Scientist: The target is the phosphocarrier protein HPr from Lentisphaera, with this sequence: MYTIDATVNNIHGIHCRPSSAIVKGAKSFESSITVNADGQTANLTNILELISLGLPQGASVSISAEGSDEEAAAKKIAELFEEIYDYPDK

The binder is a nanobody, numbered sequentially along its chain, and starts as: QVQLQESGGGLVQAGGSLRLSCAASGTIFNIVETGWYRQAPGKERELVASILFDGNTMYADSVKGRFTISRDNAKNTVYLQMNSLKPEDTAVYYCAVWRLNPEDPSYLIRYWGQGTQVTVSS

Backbone model:
Amino acid sequence: MYTIDATVNNIHGIHCRPSSAIVKGAKSFESSITVNADGQTANLTNILELISLGLPQGASVSISAEGSDEEAAAKKIAELFEEIYDYPDK
Amino acid sequence: QVQLQESGGGLVQAGGSLRLSCAASGTIFNIVETGWYRQAPGKERELVASILFDGNTMYADSVKGRFTISRDNAKNTVYLQMNSLKPEDTAVYYCAVWRLNPEDPSYLIRYWGQGTQVTVSS
């Protein structure tokens, strides 16, 4: 099992658009991936579990992956959690 | 399938108000998020406001305090109350809905409305 921490950078947190990108990214790996925040967990095979975590900008998450590609999977998912999906007005 | 009917756009003087409506019909179960986006000429489409299935709302900084999103579940309709309108609010406003795919719980289906023009004159 490989575990990595990430911080949500998206200004509006992890709503439907970021969640779609994260779950799509998880599908490209063999590993099982779970996300923990404040004692709540989400399996990345279920997008509603991820959205239901209610992760705002600045939230800390712990990403755990277990499988043949666990390190690559966890690192990629951490990148996706830290990505910007909603740009601030100029 | 989900069909979105937008209404409430038009021409208004600066400082005025408009209320946009987005009525959803068809396969409307498992809607996770409904949002209003806008696209001004020469700009990319941007999120204005959205409301999640649990009632949490999100607003662009430029509209916070002036716009209010609300939902009437009995009518399957989401509203955007736009107060204190400014010329820079001029855009085509689109309703978008994100629905859980009943065949695959790891996948969302997004639907767009046709858009409604909002024009704010100075």
């Amino acid at each position: 099992m490989y575990t990595i921490d990430a911080t949500v950078n998206n200004i509006h947190g992890i709503h439907c658009r970021p969640s779609s990108a994260i779950v799509k990214g998880a599908k490209s790996f063999e590993s099982s991936i779970t996300v923990n925040a404040d004692g709540q967990t989400a399996n990345l095979t279920n997008i509603l579990e991820l959205i239901s975590l209610g992760l705002p900008q600045g939230a800390s998450v712990s990403i755990s992956a277990e499988g043949s590609d666990e390190e690559a999977a966890a690192k990629k998912i951490a990148e996706l959690f830290e990505e910007i999906y909603d740009y601030p007005d100029k | 399938q989900v069909q979105l009917q937008e209404s409430g756009g038009g021409l208004v003087q600066a400082g005025g108000s408009l209320r946009l409506s987005c009525a959803a019909s068809g396969t409307i179960f498992n809607i996770v998020e409904t949002g209003w986006y806008r696209q001004a000429p020469g700009k990319e489409r941007e999120l204005v406001a959205s409301i999640l299935f649990d009632g949490n709302t999100m607003y662009a900084d430029s509209v916070k305090g002036r716009f209010t999103i609300s939902r009437d579940n009995a009518k399957n309709t989401v509203y955007l109350q736009m107060n204190s309108l400014k010329p820079e609010d001029t855009a085509v406003y689109y309703c978008a809905v994100w629905r859980l795919n009943p065949e695959d719980p790891s996948y969302l289906i997004r639907y767009w409305g046709q858009g409604t023009q909002v024009t704010v004159s100075s």

Colleague: Every structure and effect on binding described here comes from computation, not from experiment.

Scientist: What happens with Ser106Gly and Tyr107Leu, both in the binder's CDR3?

Colleague: This candidate is predicted to bind more weakly. In the parent sequence, Ser106 hydrogen-bonds to the target's Lys27, while Tyr107 only grazes target Lys27 and Ile47. Glycine has no hydroxyl to make that bond, but the new complex cannot be modelled reliably, and neither substitution can be singled out.

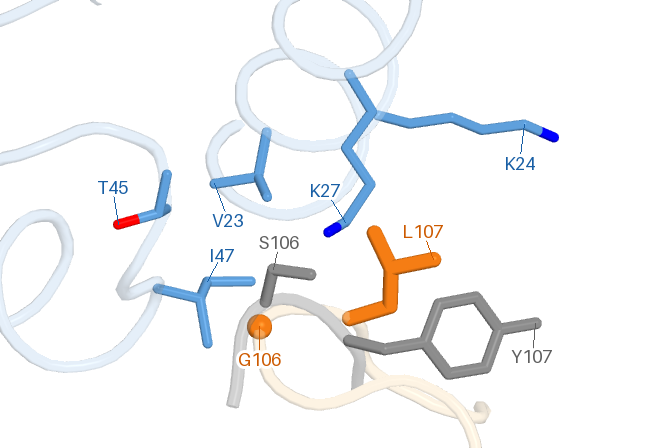
Ser106Gly and Tyr107Leu, with old side chains gray, new ones orange, and target Val23, Lys24, Lys27, Thr45 and Ile47 blue. Here and below, any dashes link polar atoms that lie close in one sampled model; the description keeps to bonds found in a majority of the models.

Scientist: What about Pro105Lys in the same loop?

Colleague: Predicted binding is essentially unchanged, so the parent sequence stays. Pro105 makes a main-chain hydrogen bond with the backbone of target Ile47. Lysine preserves it and also rests against target Asn46, with no evident benefit.

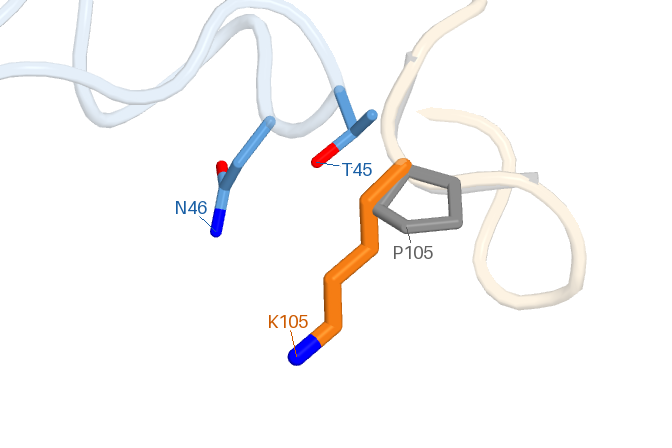
Pro105Lys beside target Thr45 and Asn46.

Scientist: And Met58Ile, in CDR2?

Colleague: It is predicted to bind about as tightly as the parent sequence, and is not adopted. Both side chains lie against the target's His12 and His15, which suggests that either hydrophobic shape can cover these rings.

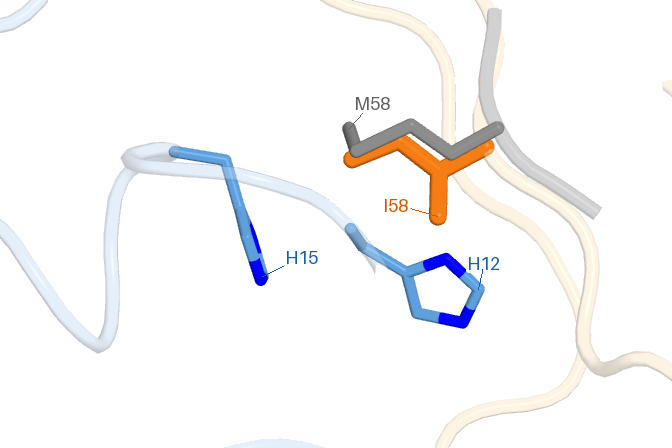
Met58Ile with target His12 and His15.

Scientist: How do Tyr107Glu and Arg110Glu fare together in CDR3?

Colleague: The candidate is predicted to bind much more tightly and becomes the parent sequence. Glu107, like the tyrosine, only skims target Lys27 and Ile47, and position 110 has no lasting contact before or after. The binder's Ser106 gains a hydrogen bond between its backbone and that of target Thr45. A more negative loop may suit the positive Lys27, or may settle differently, but the two substitutions are not separated here.

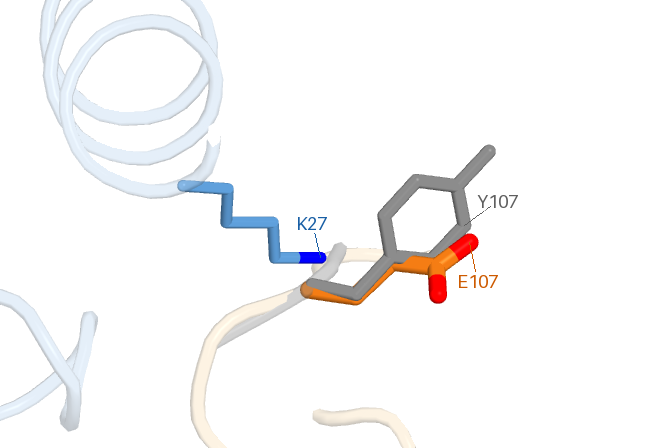
Tyr107Glu near target Lys27.

Scientist: What does Tyr59Asn do in CDR2?

Colleague: It is predicted to bind more weakly, so tyrosine stays. Either residue makes only glancing contact with target His12, but elsewhere the binder's Leu100 loses contact with target Leu48. The effect may be indirect, since the local contacts do not explain it.

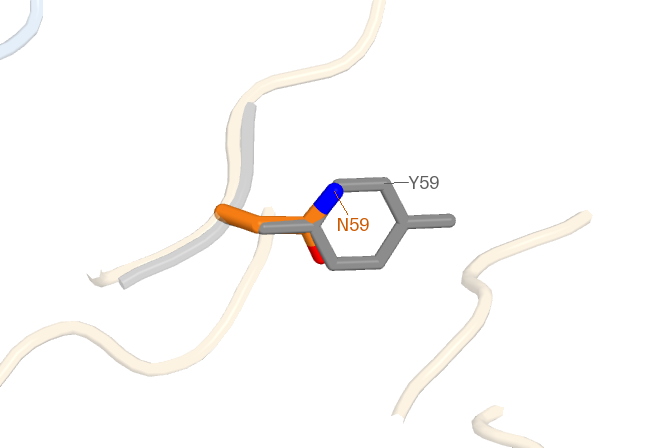
Tyr59Asn, with no target residue close enough to be drawn.

Scientist: What about Val32Asp with Glu33Trp, in CDR1?

Colleague: This pair is expected to bind far more weakly and is dropped. Val32 normally sits against target Cys16 and Ile51. Glu33 nestles against target His15 and Cys16, hydrogen-bonding to the histidine and to the cysteine's backbone. No dependable arrangement emerges for the new complex. A charge in a nonpolar patch and a bulky ring replacing a hydrogen-bond acceptor could each be harmful.

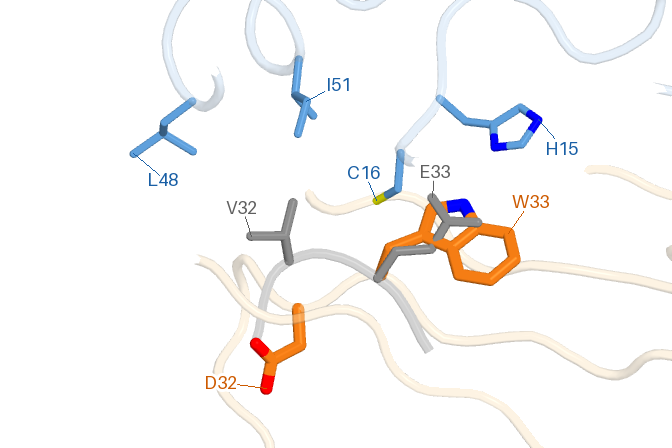
Val32Asp and Glu33Trp with target His15, Cys16, Leu48 and Ile51.

Scientist: And the CDR3 combination of Glu103Ser, Pro105Lys and Glu110Leu?

Colleague: It is predicted to bind more tightly, and all three enter the parent sequence. Lys105 again adds contact with target Asn46 and keeps the backbone bond to target Ile47. Positions 103 and 110 form no persistent contacts in either version, and the binder's Ser106 loses its backbone bond and packing with target Thr45. Pro105Lys alone was neutral earlier, so the other substitutions or the changed loop context may matter, but the contacts leave the gain unexplained.

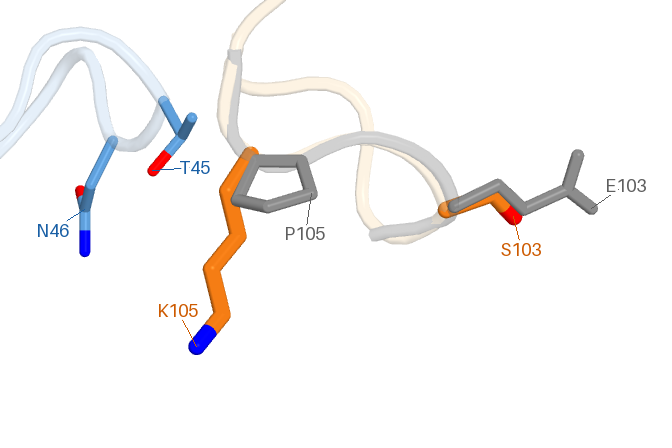
Pro105Lys and Glu103Ser with target Thr45 and Asn46.

Scientist: What follows from Glu107Phe?

Colleague: The candidate is predicted to bind much more weakly, so Glu107 remains. Its faint contact with target Ile47 disappears, and the binder's Glu33 loses its packing against target His15. This single substitution shows that a residue at the margin can matter greatly. Glutamate may help through its charge or by favoring a useful loop shape.

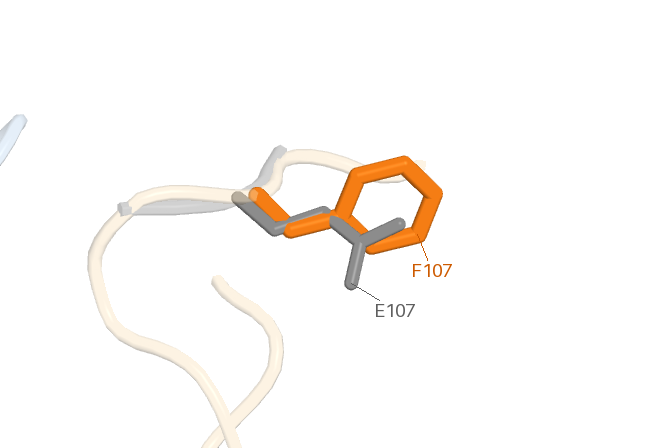
Glu107Phe, with no target residue near enough to show.

Scientist: How about Asp104Val, also in CDR3?

Colleague: It is expected to bind more weakly and is set aside. Asp104 forms a salt bridge with the target's Lys27, whereas valine merely brushes that lysine. Losing the charge pair is the likely cost.

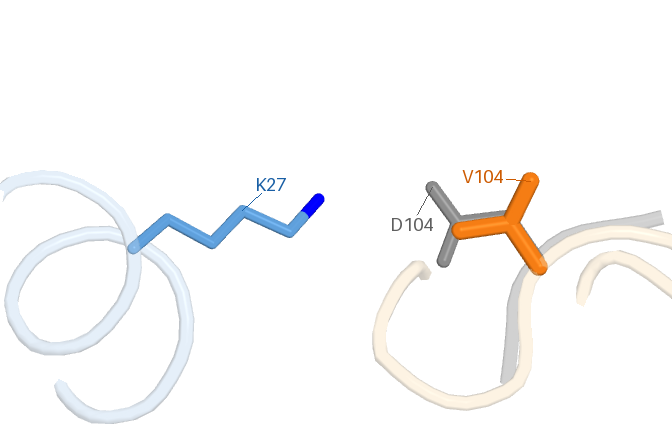
Asp104Val beside target Lys27.

Scientist: What does Val32Thr do in CDR1?

Colleague: This candidate is predicted to bind more weakly, so valine is retained. Threonine keeps the contact with target Cys16 but loses the one with target Ile51. The two side chains are similar in shape, so swapping a methyl for a hydroxyl probably makes a poorer match to this nonpolar surface.

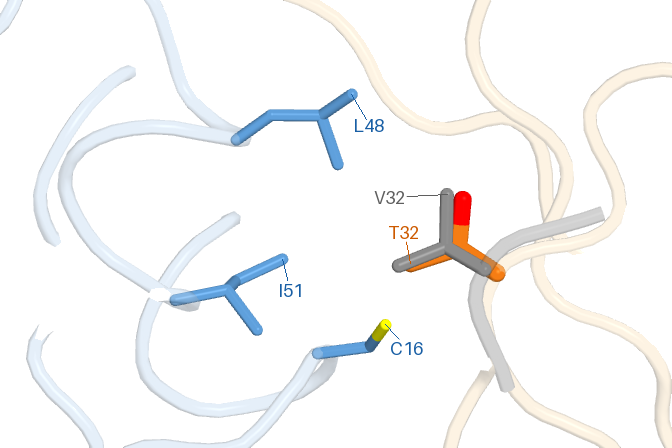
Val32Thr with target Cys16, Leu48 and Ile51.

Scientist: And Tyr59Gly in CDR2 together with Leu108Tyr in CDR3?

Colleague: The pair is predicted to bind far more weakly and is not kept. Leu108 lies against target Cys16 and Ile47, whereas Tyr108 meets target His12 and Pro56 and hydrogen-bonds to the His12 backbone. Gly59 loses the tyrosine's light touch on His12. The whole binder shifts, bringing its Leu52 against target His15. The new contacts apparently cannot make up for the old fit, though either substitution could be responsible.

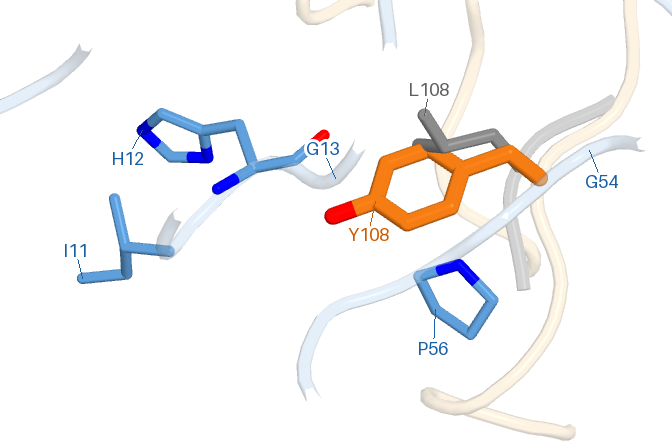
Leu108Tyr, with the old binder laid onto the new pose, near target Ile11, His12, Gly13, Gly54 and Pro56.

Scientist: What about Phe29Ser, in CDR1?

Colleague: It is predicted to bind more tightly and joins the parent sequence. Neither residue holds a consistent contact with the target. Elsewhere, the binder's framework residues Leu47 and Ala60 come to rest against target Tyr87, and Leu47 gains a backbone hydrogen bond to it. Those contacts may account for the gain, though how position 29 brings them about is unclear.

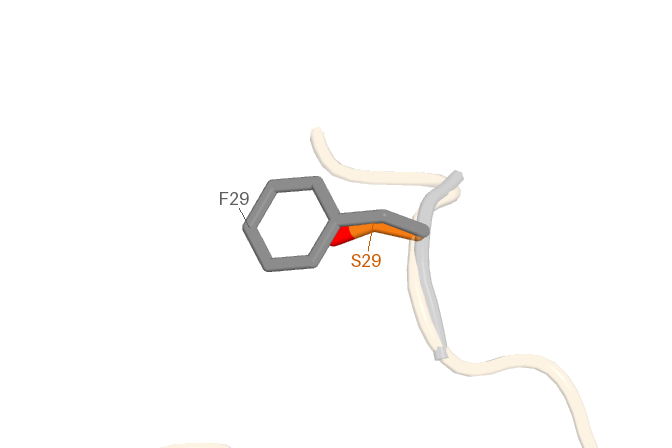
Phe29Ser, with no target residue within drawing range.

Scientist: How does a candidate do with Ile28Val, Met58Ile and Ser103Glu, one in each CDR?

Colleague: It is expected to bind more weakly, and none is carried forward. Positions 28 and 103 still do not engage the target, and Ile58 covers target His12 and His15 as methionine does. However, the binder's Leu47 loses its hold on target Tyr87, and its Leu52 leaves target Ile51. Target Asp89 gains a hydrogen bond from binder Ser62 but also comes near the like-charged binder Glu46. The losses and repulsion may explain the result, without identifying which substitution causes it.

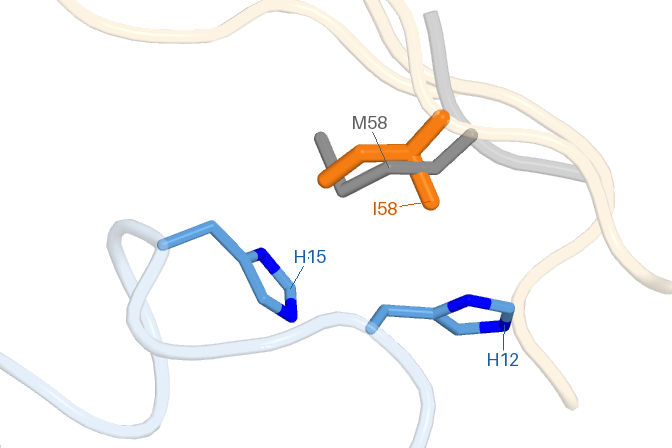
Met58Ile beside target His12 and His15.

Scientist: What happens with Ser106Arg in CDR3?

Colleague: The candidate is predicted to bind more weakly, so serine stays. Ser106 hydrogen-bonds to target Lys27 and touches target Thr45. Arginine spreads across both and target Val23, but loses the bond and puts a positive charge beside the lysine, which is probably unfavorable. Binder Val32 gains contact with target Ile51 as binder Leu52 loses it. Again, binder Leu47 parts from target Tyr87, and binder Glu46 approaches target Asp89.

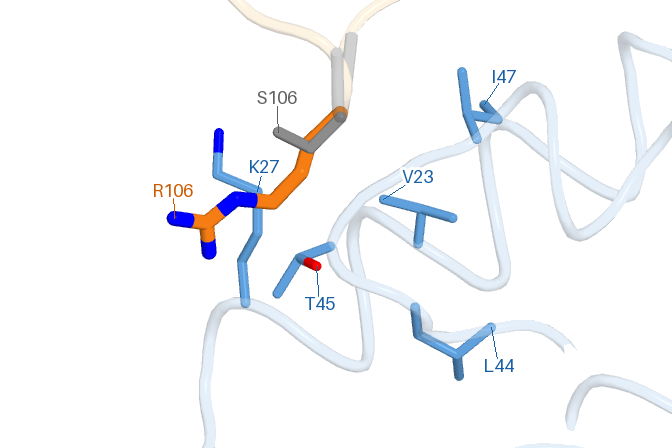
Ser106Arg with target Val23, Lys27, Leu44, Thr45 and Ile47.

Scientist: And Tyr59Ser, Ser106Ile and Leu108Phe together?

Colleague: This combination is predicted to bind much more weakly and is discarded. Ser59 loses the tyrosine's slight contacts with target His12 and Tyr87. Ile106 trades the hydrogen bond to target Lys27 for a backbone bond to target Ser20 and packing against Val23, Lys24 and Lys27. Phe108 reaches target Ser20 and Ile51 as well as Cys16 and Ile47. The binder moves, so that its Leu47, Phe53 and Leu100 meet target His12, Ile51 and Ile47 respectively, while its Leu47 and Ala60 release target Tyr87. Extra bulk in CDR3 may force a less favorable orientation.

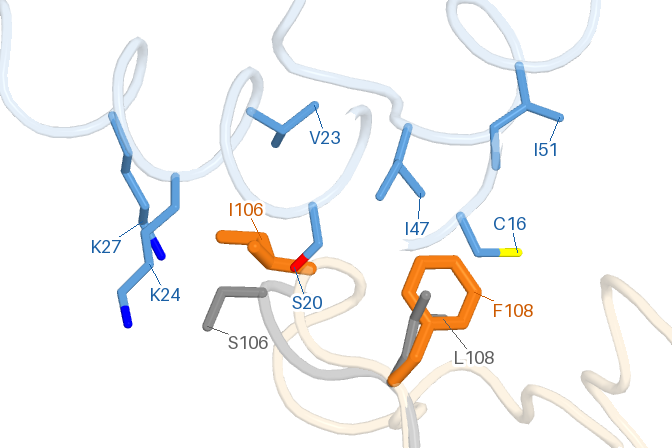
Ser106Ile and Leu108Phe, with the old binder laid onto the new pose, near target Cys16, Ser20, Val23, Lys24, Lys27, Ile47 and Ile51.

Scientist: What about Glu33Pro, Phe53Gln and Ser106Tyr, spread over the three CDRs?

Colleague: The candidate is expected to bind far more weakly, leaving the parent sequence as it is. It removes the glutamate that bonds to target His15 and Cys16, the ring that leans on target Leu48, and the serine that bonds to target Lys27. Any of these could matter, and the modelled complex is too uncertain to show what replaces them.

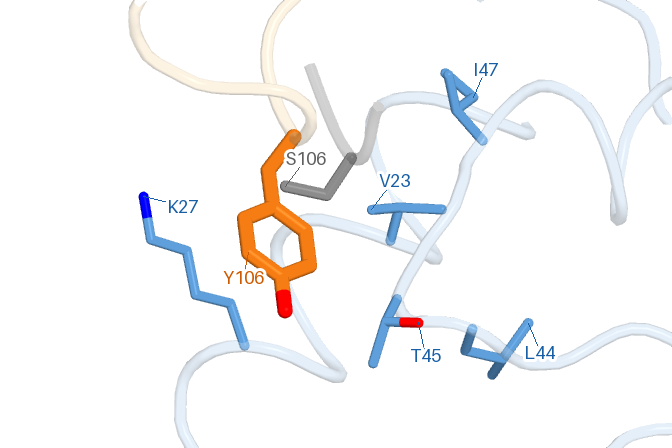
Ser106Tyr with target Val23, Lys27, Leu44, Thr45 and Ile47.

Scientist: How does Tyr59Val fare in CDR2?

Colleague: Predicted binding is about the same, and tyrosine is kept. Valine still grazes target His12 but not Tyr87, and the binder's Leu52 loses contact with target Ile51. Since asparagine fared worse in an earlier parent sequence, hydrophobic character may matter more here than the ring itself.

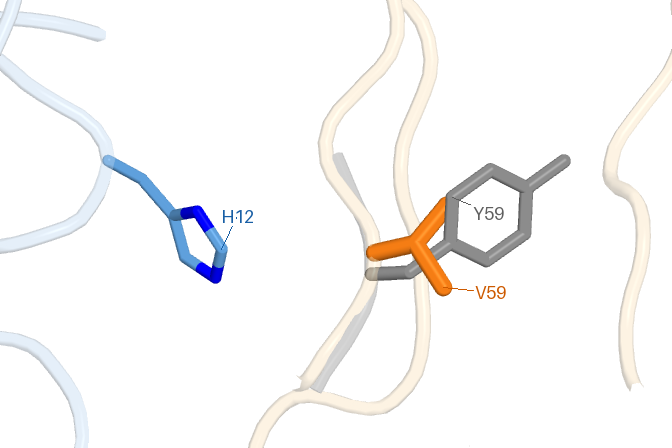
Tyr59Val near target His12.

Scientist: Which design comes out best overall?

Colleague: The one carrying Phe29Ser, Glu103Ser, Pro105Lys, Tyr107Glu and Arg110Leu relative to the start. It is predicted to bind much more tightly than the starting nanobody, with a confidently modelled interface. Its sequence is: QVQLQESGGGLVQAGGSLRLSCAASGTISNIVETGWYRQAPGKERELVASILFDGNTMYADSVKGRFTISRDNAKNTVYLQMNSLKPEDTAVYYCAVWRLNPSDKSELILYWGQGTQVTVSS

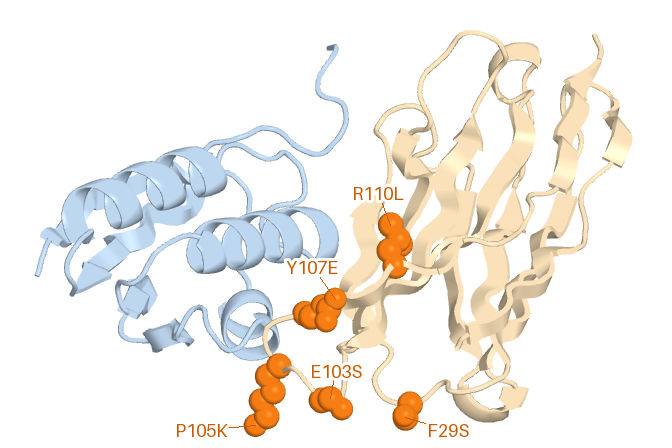
The whole final complex, with the target pale blue, the binder pale orange, and side chains that differ from the start as orange spheres.

Scientist: So what does this target want from a binder?

Colleague: The predictions favor a hydrophobic center with well-placed polar partners. The binder's Val32, Leu52, Phe53 and Leu108 cover the target's Cys16, Ile47, Leu48 and Ile51, and binder Trp98 lies against target Cys16 and Arg17. Binder Glu33 supplies hydrogen bonds at target His15 and Cys16, while methionine or isoleucine at position 58 covers target His12 and His15. The backbone at position 105 bonds to target Ile47, and framework Leu47 and Ala60 hold target Tyr87.

Around the target's Lys27, the predictions favor an acidic residue at binder position 104, a small hydrogen-bonding serine at 106, and glutamate over an aromatic ring at 107. They also prefer serine to phenylalanine at 29 and accept tyrosine or valine at 59, although these positions make little or no contact. They disfavor a polar residue at 32, asparagine at 59 and arginine at 106. Larger rings at 108 and replacements for Glu33 also look risky, though that evidence comes only from combined substitutions.